An isoleucine on a short helix lies at the centre of this site on YtxJ, a bacillithiol system redox-active protein from Flavobacteriales. Basic side chains flank it on one side and a histidine-bearing loop on the other. All structures and outcomes described here are model predictions, not experimental findings.

Target sequence: MNWKHLTSLADLDKAISASDLGTVVLFKHSTRCSVSRIALKMFEQGWDDSLNDVTAYYLDLLENRPVSAAIGEKLNIEHQSPQMLILKNGHVTHHANHHAIDVNTVKNYL

Starting 70-residue minibinder: SREARIRMVRPALRVYLEVLRELRAEVREELREAGPGSGRGRRIRAAARAERRAMLTFFPKMVPWLLRNQ

Predicted starting complex, target first:
Amino acid sequence: MNWKHLTSLADLDKAISASDLGTVVLFKHSTRCSVSRIALKMFEQGWDDSLNDVTAYYLDLLENRPVSAAIGEKLNIEHQSPQMLILKNGHVTHHANHHAIDVNTVKNYL
Amino acid sequence: SREARIRMVRPALRVYLEVLRELRAEVREELREAGPGSGRGRRIRAAARAERRAMLTFFPKMVPWLLRNQ
């Protein structure tokens, strides 16, 4: 799968705008957290061709704290790590945290 | 069958062991850079123990996660 990276507030605005055109996924990852590494690897392994039209954004939480804060504020979501958000039409239609993250859930929001 | 059950959990177990291996390697490198007996070295070892405990707590939750991905 091909991650786009969220490293600025402009990137976040672009991701939100892109959700008007199709399903967008934001994956918030803590690189030093073991649970987050497991969640990310499992998510990547389950990403198949049925999701080719989904735009996936990766957020490194340790390197981009202002972007993480902006997600909470702009999308009205309580921060968790790891966290997956599914966006459509500029709002969060689903979120999942920790062991609840499941790449197959994205297939329900295409 | 037992073989089918083992196949269903094997990807989650492989990921788990892979992360353990990665973290072990990273801790080893950080300790080498910090120097033996250093205060930073003690903090690195404590953090590594905490992460290992978190992974042990997380492991039982991986089975339902794998089954959901069937």
């Amino acid at each position: 799968m091909n991650w786009k990276h969220l490293t600025s507030l402009a990137d976040l605005d672009k991701a939100i705008s892109a959700s008007d055109l199709g399903t967008v996924v934001l994956f918030k990852h803590s690189t030093r957290c073991s649970v987050s590494r497991i969640a990310l690897k499992m998510f990547e392994q389950g990403w198949d061709d049925s999701l080719n039209d989904v735009t996936a954004y990766y957020l490194d939480l340790l390197e981009n704290r202002p972007v993480s804060a902006a997600i909470g504020e702009k999308l009205n979501i309580e921060h968790q790590s790891p966290q997956m958000l599914i966006l459509k039409n500029g709002h969060v239609t689903h979120h999942a945290n920790h062991h609840a993250i499941d790449v197959n859930t994205v297939k329900n929001y295409l | 069958s037992r073989e089918a059950r083992i196949r269903m959990v094997r990807p989650a177990l492989r990921v788990y062991l892979e992360v353990l291996r990665e973290l072990r390697a990273e801790v080893r490198e950080e300790l080498r850079e910090a120097g033996p007996g250093s205060g930073r070295g003690r903090r690195i070892r404590a953090a590594a123990r905490a992460e290992r405990r978190a992974m042990l707590t997380f492991f039982p939750k991986m089975v339902p996660w794998l089954l959901r991905n069937q």

That isoleucine, target I38, meets V15 and V19 of the binder's first helix and M55, F58 and W65 of its second. Below, target residues are marked as such, and all others are the binder's. Each mutant is made from, and compared with, the best design so far, the incumbent.

## E26->Q/K61->Y

E26->Q/K61->Y scores far below the starting design and is discarded. Originally, E26 forms a salt bridge with target R37, and K61 rests against target H99. The mutant cannot be placed reliably, and neither mutation can be blamed alone.

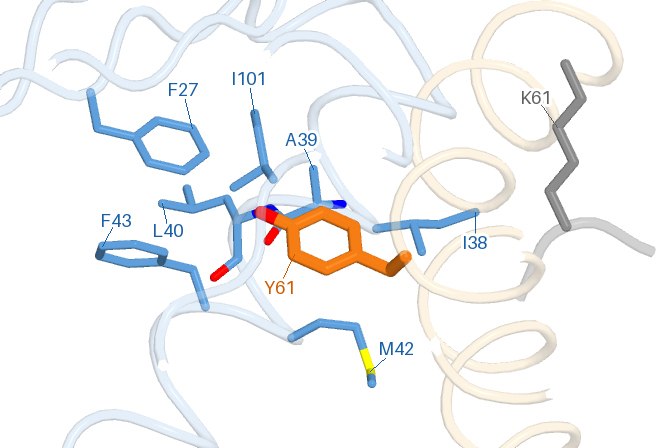
K61->Y, overlaid on the earlier pose near target I38, M42 and I101, with the old side chain gray, the new orange and target residues blue. Dashes in these pictures mark polar contacts in a single prediction; the text goes by what most predictions agree on, which may be fewer bonds.

## L56->R/N69->S

L56->R/N69->S is predicted to bind far better and becomes the incumbent. Both positions are on the second helix. Residue 56 has no persistent contact before or after, while residue 69 loses faint contacts with target D102, V103 and N104. M62 newly meets target H99, which hardly explains so large a gain.

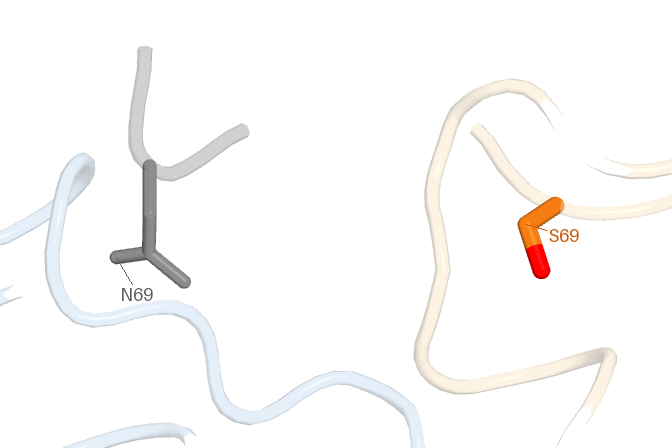
N69->S, with the old binder overlaid on the new pose and no target residue close enough to draw.

## P11->N

Predicted affinity increases with P11->N, which is carried forward. The proline grazes target Q45, and the asparagine also brushes target M42. Elsewhere, W65 replaces M62 against target H99 and hydrogen-bonds to the backbone of target A100. Removing a proline may let the first helix settle differently.

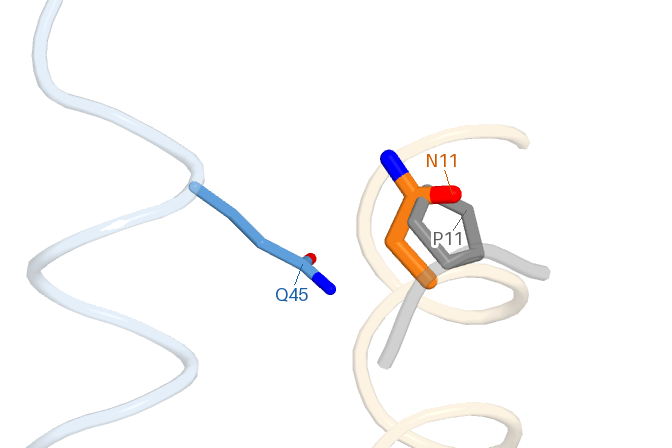
P11->N beside target Q45.

## V15->L

V15->L is predicted to be severely damaging. Valine nestles among target I38, K41 and M42, whereas the leucine mutant has no dependable binding mode. The space may be too tight for another carbon.

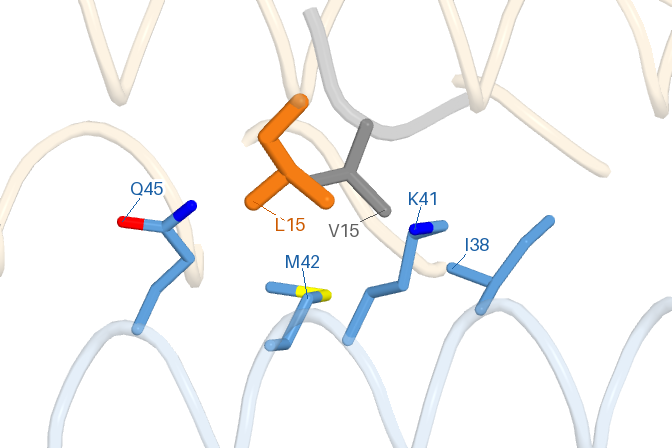
V15->L among target I38, K41, M42 and Q45.

## M62->H

M62->H is expected to reduce affinity sharply. In the incumbent, this second-helix methionine covers target I38 and M42. Histidine makes no lasting contact, and W65 lets go of target H99 and A100. A polar ring probably suits this hydrophobic patch poorly.

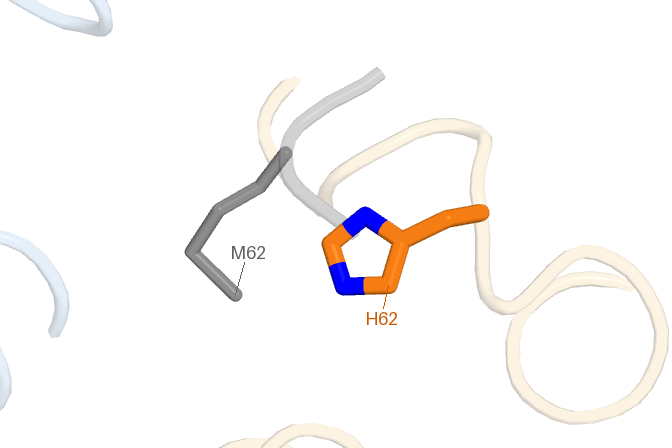
M62->H, with the old binder superposed on the new pose and no target residue within drawing range.

## V15->I

The V15->I mutant scores far below the incumbent. Isoleucine retains valine's contacts with target I38, K41 and M42, and L23 even gains target S34 and R37, so the contacts do not explain the loss. As with leucine, added bulk is a plausible cause.

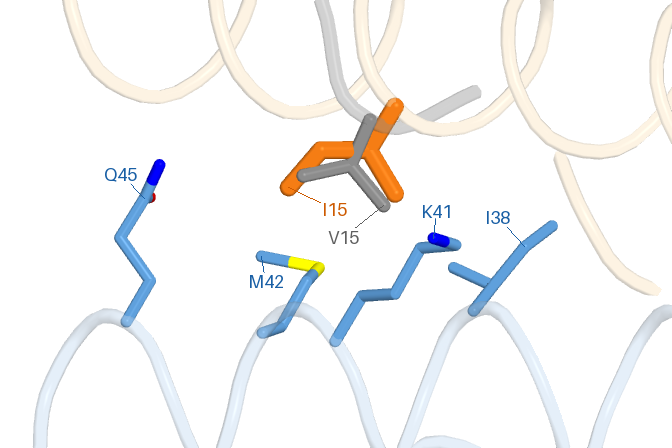
V15->I against target I38, K41, M42 and Q45.

## M55->N

With M55->N, predicted affinity decreases steeply. Methionine lies across target S34 and I38, while asparagine offers only a hydrogen bond to that serine. M62 also leaves target M42, and W65 loses its backbone hydrogen bond. The new polar contact apparently cannot replace nonpolar packing.

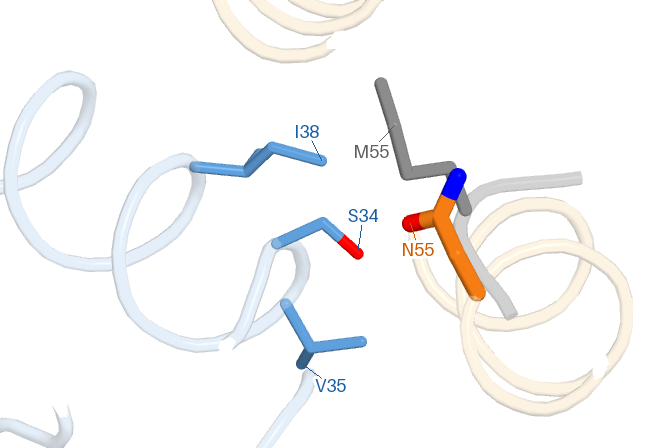
M55->N near target S34, V35 and I38.

## F58->H/K61->R

F58->H/K61->R is predicted to bind worse. F58 spans target V35, I38, H98 and H99, but histidine keeps only the valine, and W65 disengages from the target loop. Arginine preserves lysine's contact with target H99, so position 58 is the likelier cause, although the pair does not isolate it.

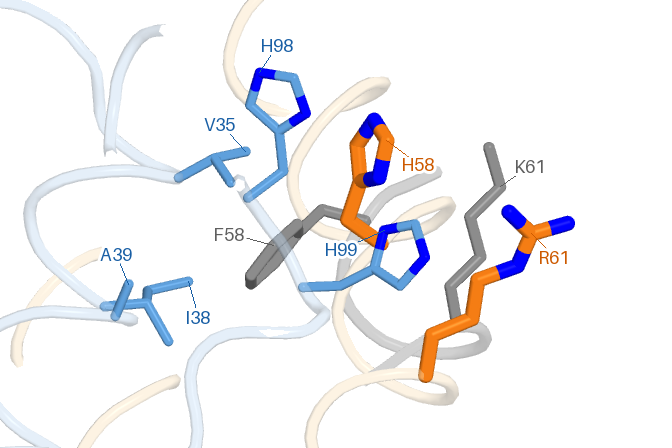
F58->H/K61->R with target V35, I38, H98 and H99.

## F58->L

F58->L scores below the incumbent. Of phenylalanine's partners, leucine too retains only target V35, and W65 again loses target H99 and A100. Hydrophobicity alone seems insufficient without the reach of the phenyl ring.

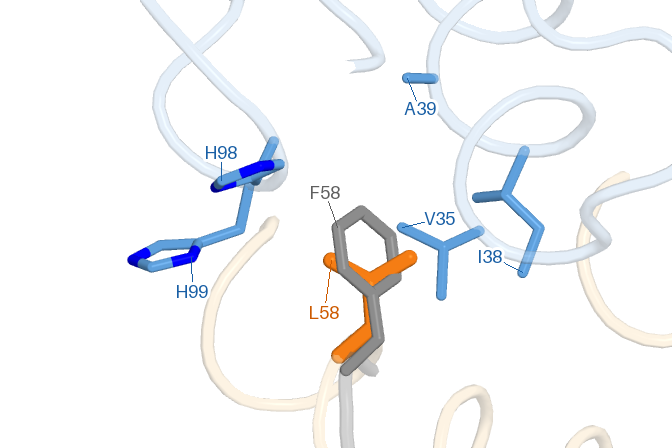
F58->L facing target V35, I38, H98 and H99.

## W65->H

W65->H is expected to enhance affinity and gives the new incumbent. Like tryptophan, histidine lies against target H99 and A100 and hydrogen-bonds to the latter's backbone. S69 gains a hydrogen bond to target N104, perhaps because the smaller ring lets the end of the helix approach.

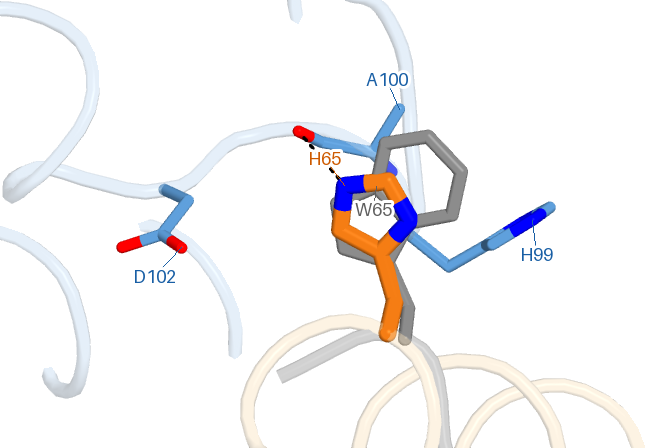
W65->H beside target H99, A100 and D102.

## S69->N

The reversion S69->N is predicted to be tolerated, with no clear gain, so serine stays. Serine hydrogen-bonds to target D102 and N104; asparagine keeps the first bond, while N11 gains one to target Q45. This hints that L56->R drove the earlier paired gain, though the background has since changed.

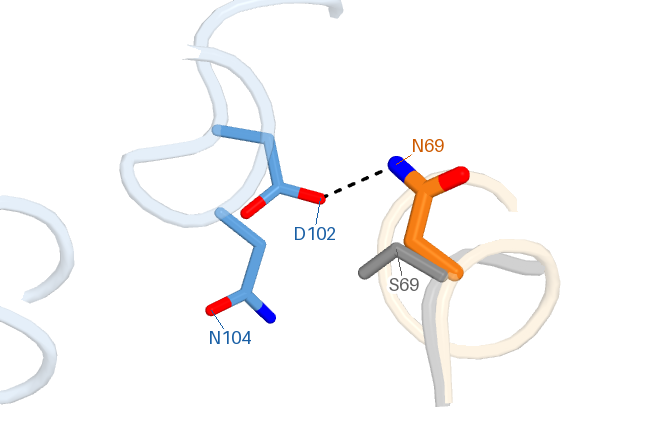
S69->N near target D102 and N104.

## M55->Y

M55->Y is predicted to bind much worse. Tyrosine still touches target S34 and I38, but E18 loses its packing against target K41, M62 leaves target M42, and H65 loses its backbone hydrogen bond. The rigid ring may shift how the binder sits.

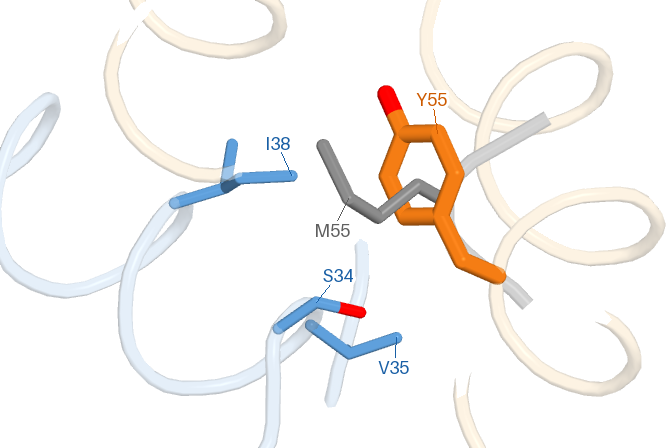
M55->Y against target S34, V35 and I38.

## M55->S

Predicted affinity decreases with M55->S. Serine only skims the surface that methionine covers, and L66 parts from target D102. Y16 now reaches target I38, but this does not appear to compensate for the missing side chain.

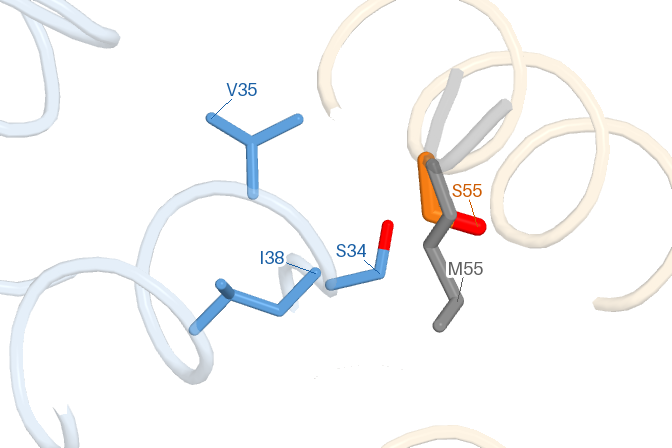
M55->S opposite target S34, V35 and I38.

## M8->Y

M8->Y scores far below the incumbent. Either side chain, early in the first helix, merely brushes target M42. Distant contacts disappear, L66 with target D102 and S69 with target N104, but nothing local explains the size of the loss.

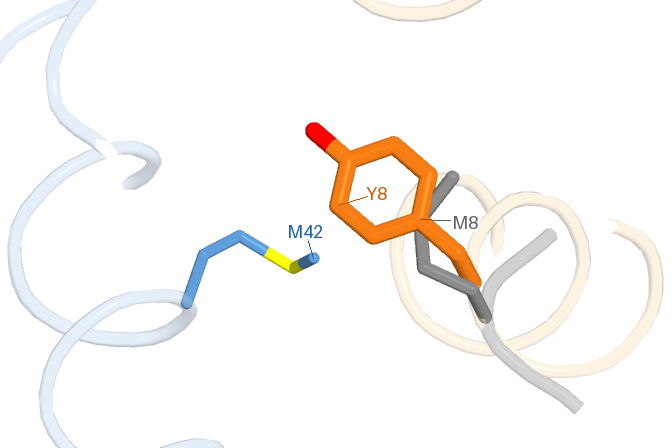
M8->Y near target M42.

## F58->D

F58->D is expected to reduce affinity greatly. Aspartate keeps target V35 but loses target I38, H98 and H99, and H65 detaches from the loop. A short, charged side chain probably both underfills this space and is costly to bury.

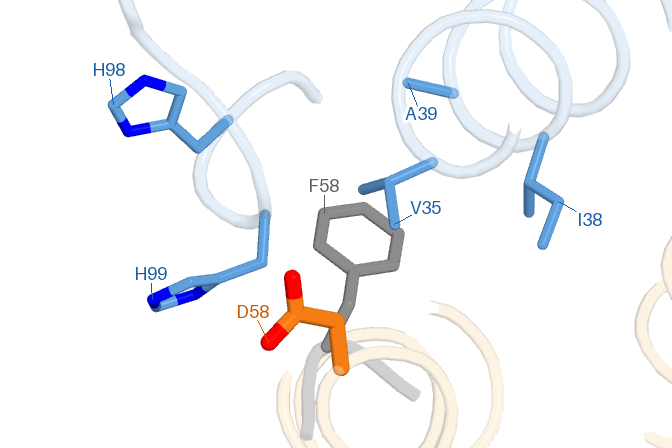
F58->D with target V35, I38, H98 and H99.

## E26->D/K61->I

E26->D/K61->I scores about level with the incumbent and is not adopted. Aspartate maintains the salt bridge to target R37 and isoleucine the contact with target H99, although H65 loses its backbone hydrogen bond. The contrast with E26->Q/K61->Y could reflect either the retained charge or the absence of tyrosine.

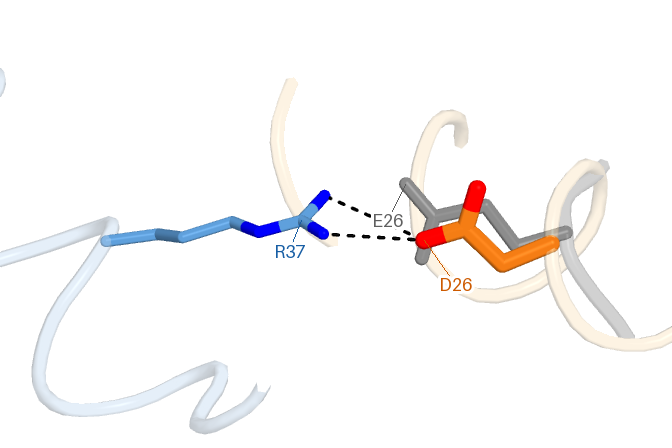
E26->D beside target R37.

## V15->Y

V15->Y is predicted to be highly damaging. Valine's fit among target I38, K41 and M42 gives way to a complex that cannot be modelled with confidence. This agrees with the size limit inferred from leucine and isoleucine.

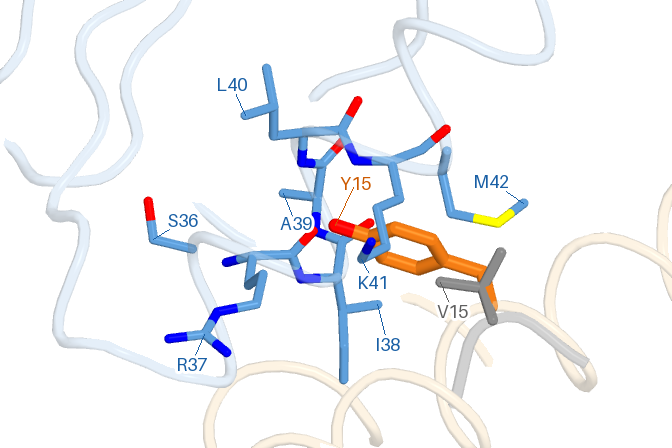
V15->Y, overlaid on the earlier pose near target R37, I38, K41 and M42.

## P64->A/L66->H

P64->A/L66->H leaves predicted affinity essentially unchanged, and the incumbent stands. Position 64 has no stable target contact in either form, and histidine takes over leucine's contact with target D102. H65 and S69 each lose a hydrogen bond, while M62 replaces H65 against target H99, at no evident net cost.

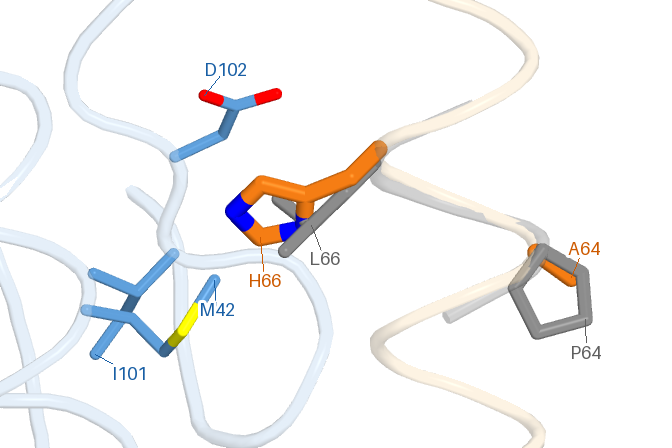
P64->A/L66->H with target M42, I101 and D102.

## The resulting interface

The best design carries P11->N/L56->R/W65->H/N69->S. It scores far above the start, and its interface is modelled with confidence.

Final sequence: SREARIRMVRNALRVYLEVLRELRAEVREELREAGPGSGRGRRIRAAARAERRAMRTFFPKMVPHLLRSQ

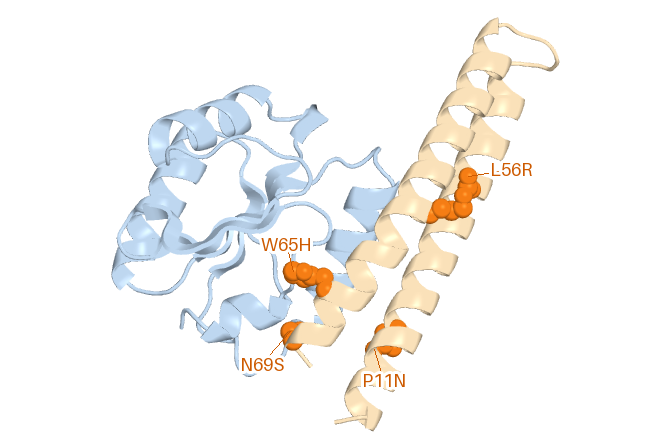
The final complex, with the target pale blue, the binder pale orange and side chains that differ from the start as orange spheres.

The predictions favor a closely fitted hydrophobic core around target I38 and M42. It comprises a small valine at 15, supported by A12 and V19, flexible methionines at 55 and 62, and a phenylalanine at 58 that links the target helix to target H98 and H99. At 65, histidine is preferred to tryptophan and preserves the hydrogen bond to the backbone of target A100.

Around this core, the modelled rim is polar. E18, E22, E26 and E30 pair with the basic patch of target R32, R37 and K41, while E51 hydrogen-bonds to target S34 and R14 to target Q45, though most of these positions are untested. Positions 61, 64, 66 and 69 accept some variation, and the favored N11 and R56 make little or no direct contact.

The predictions argue against enlarging residue 15, placing polar or bulky side chains at 55, using histidine at 62 or tyrosine at 8, and exchanging F58 for a smaller or charged residue.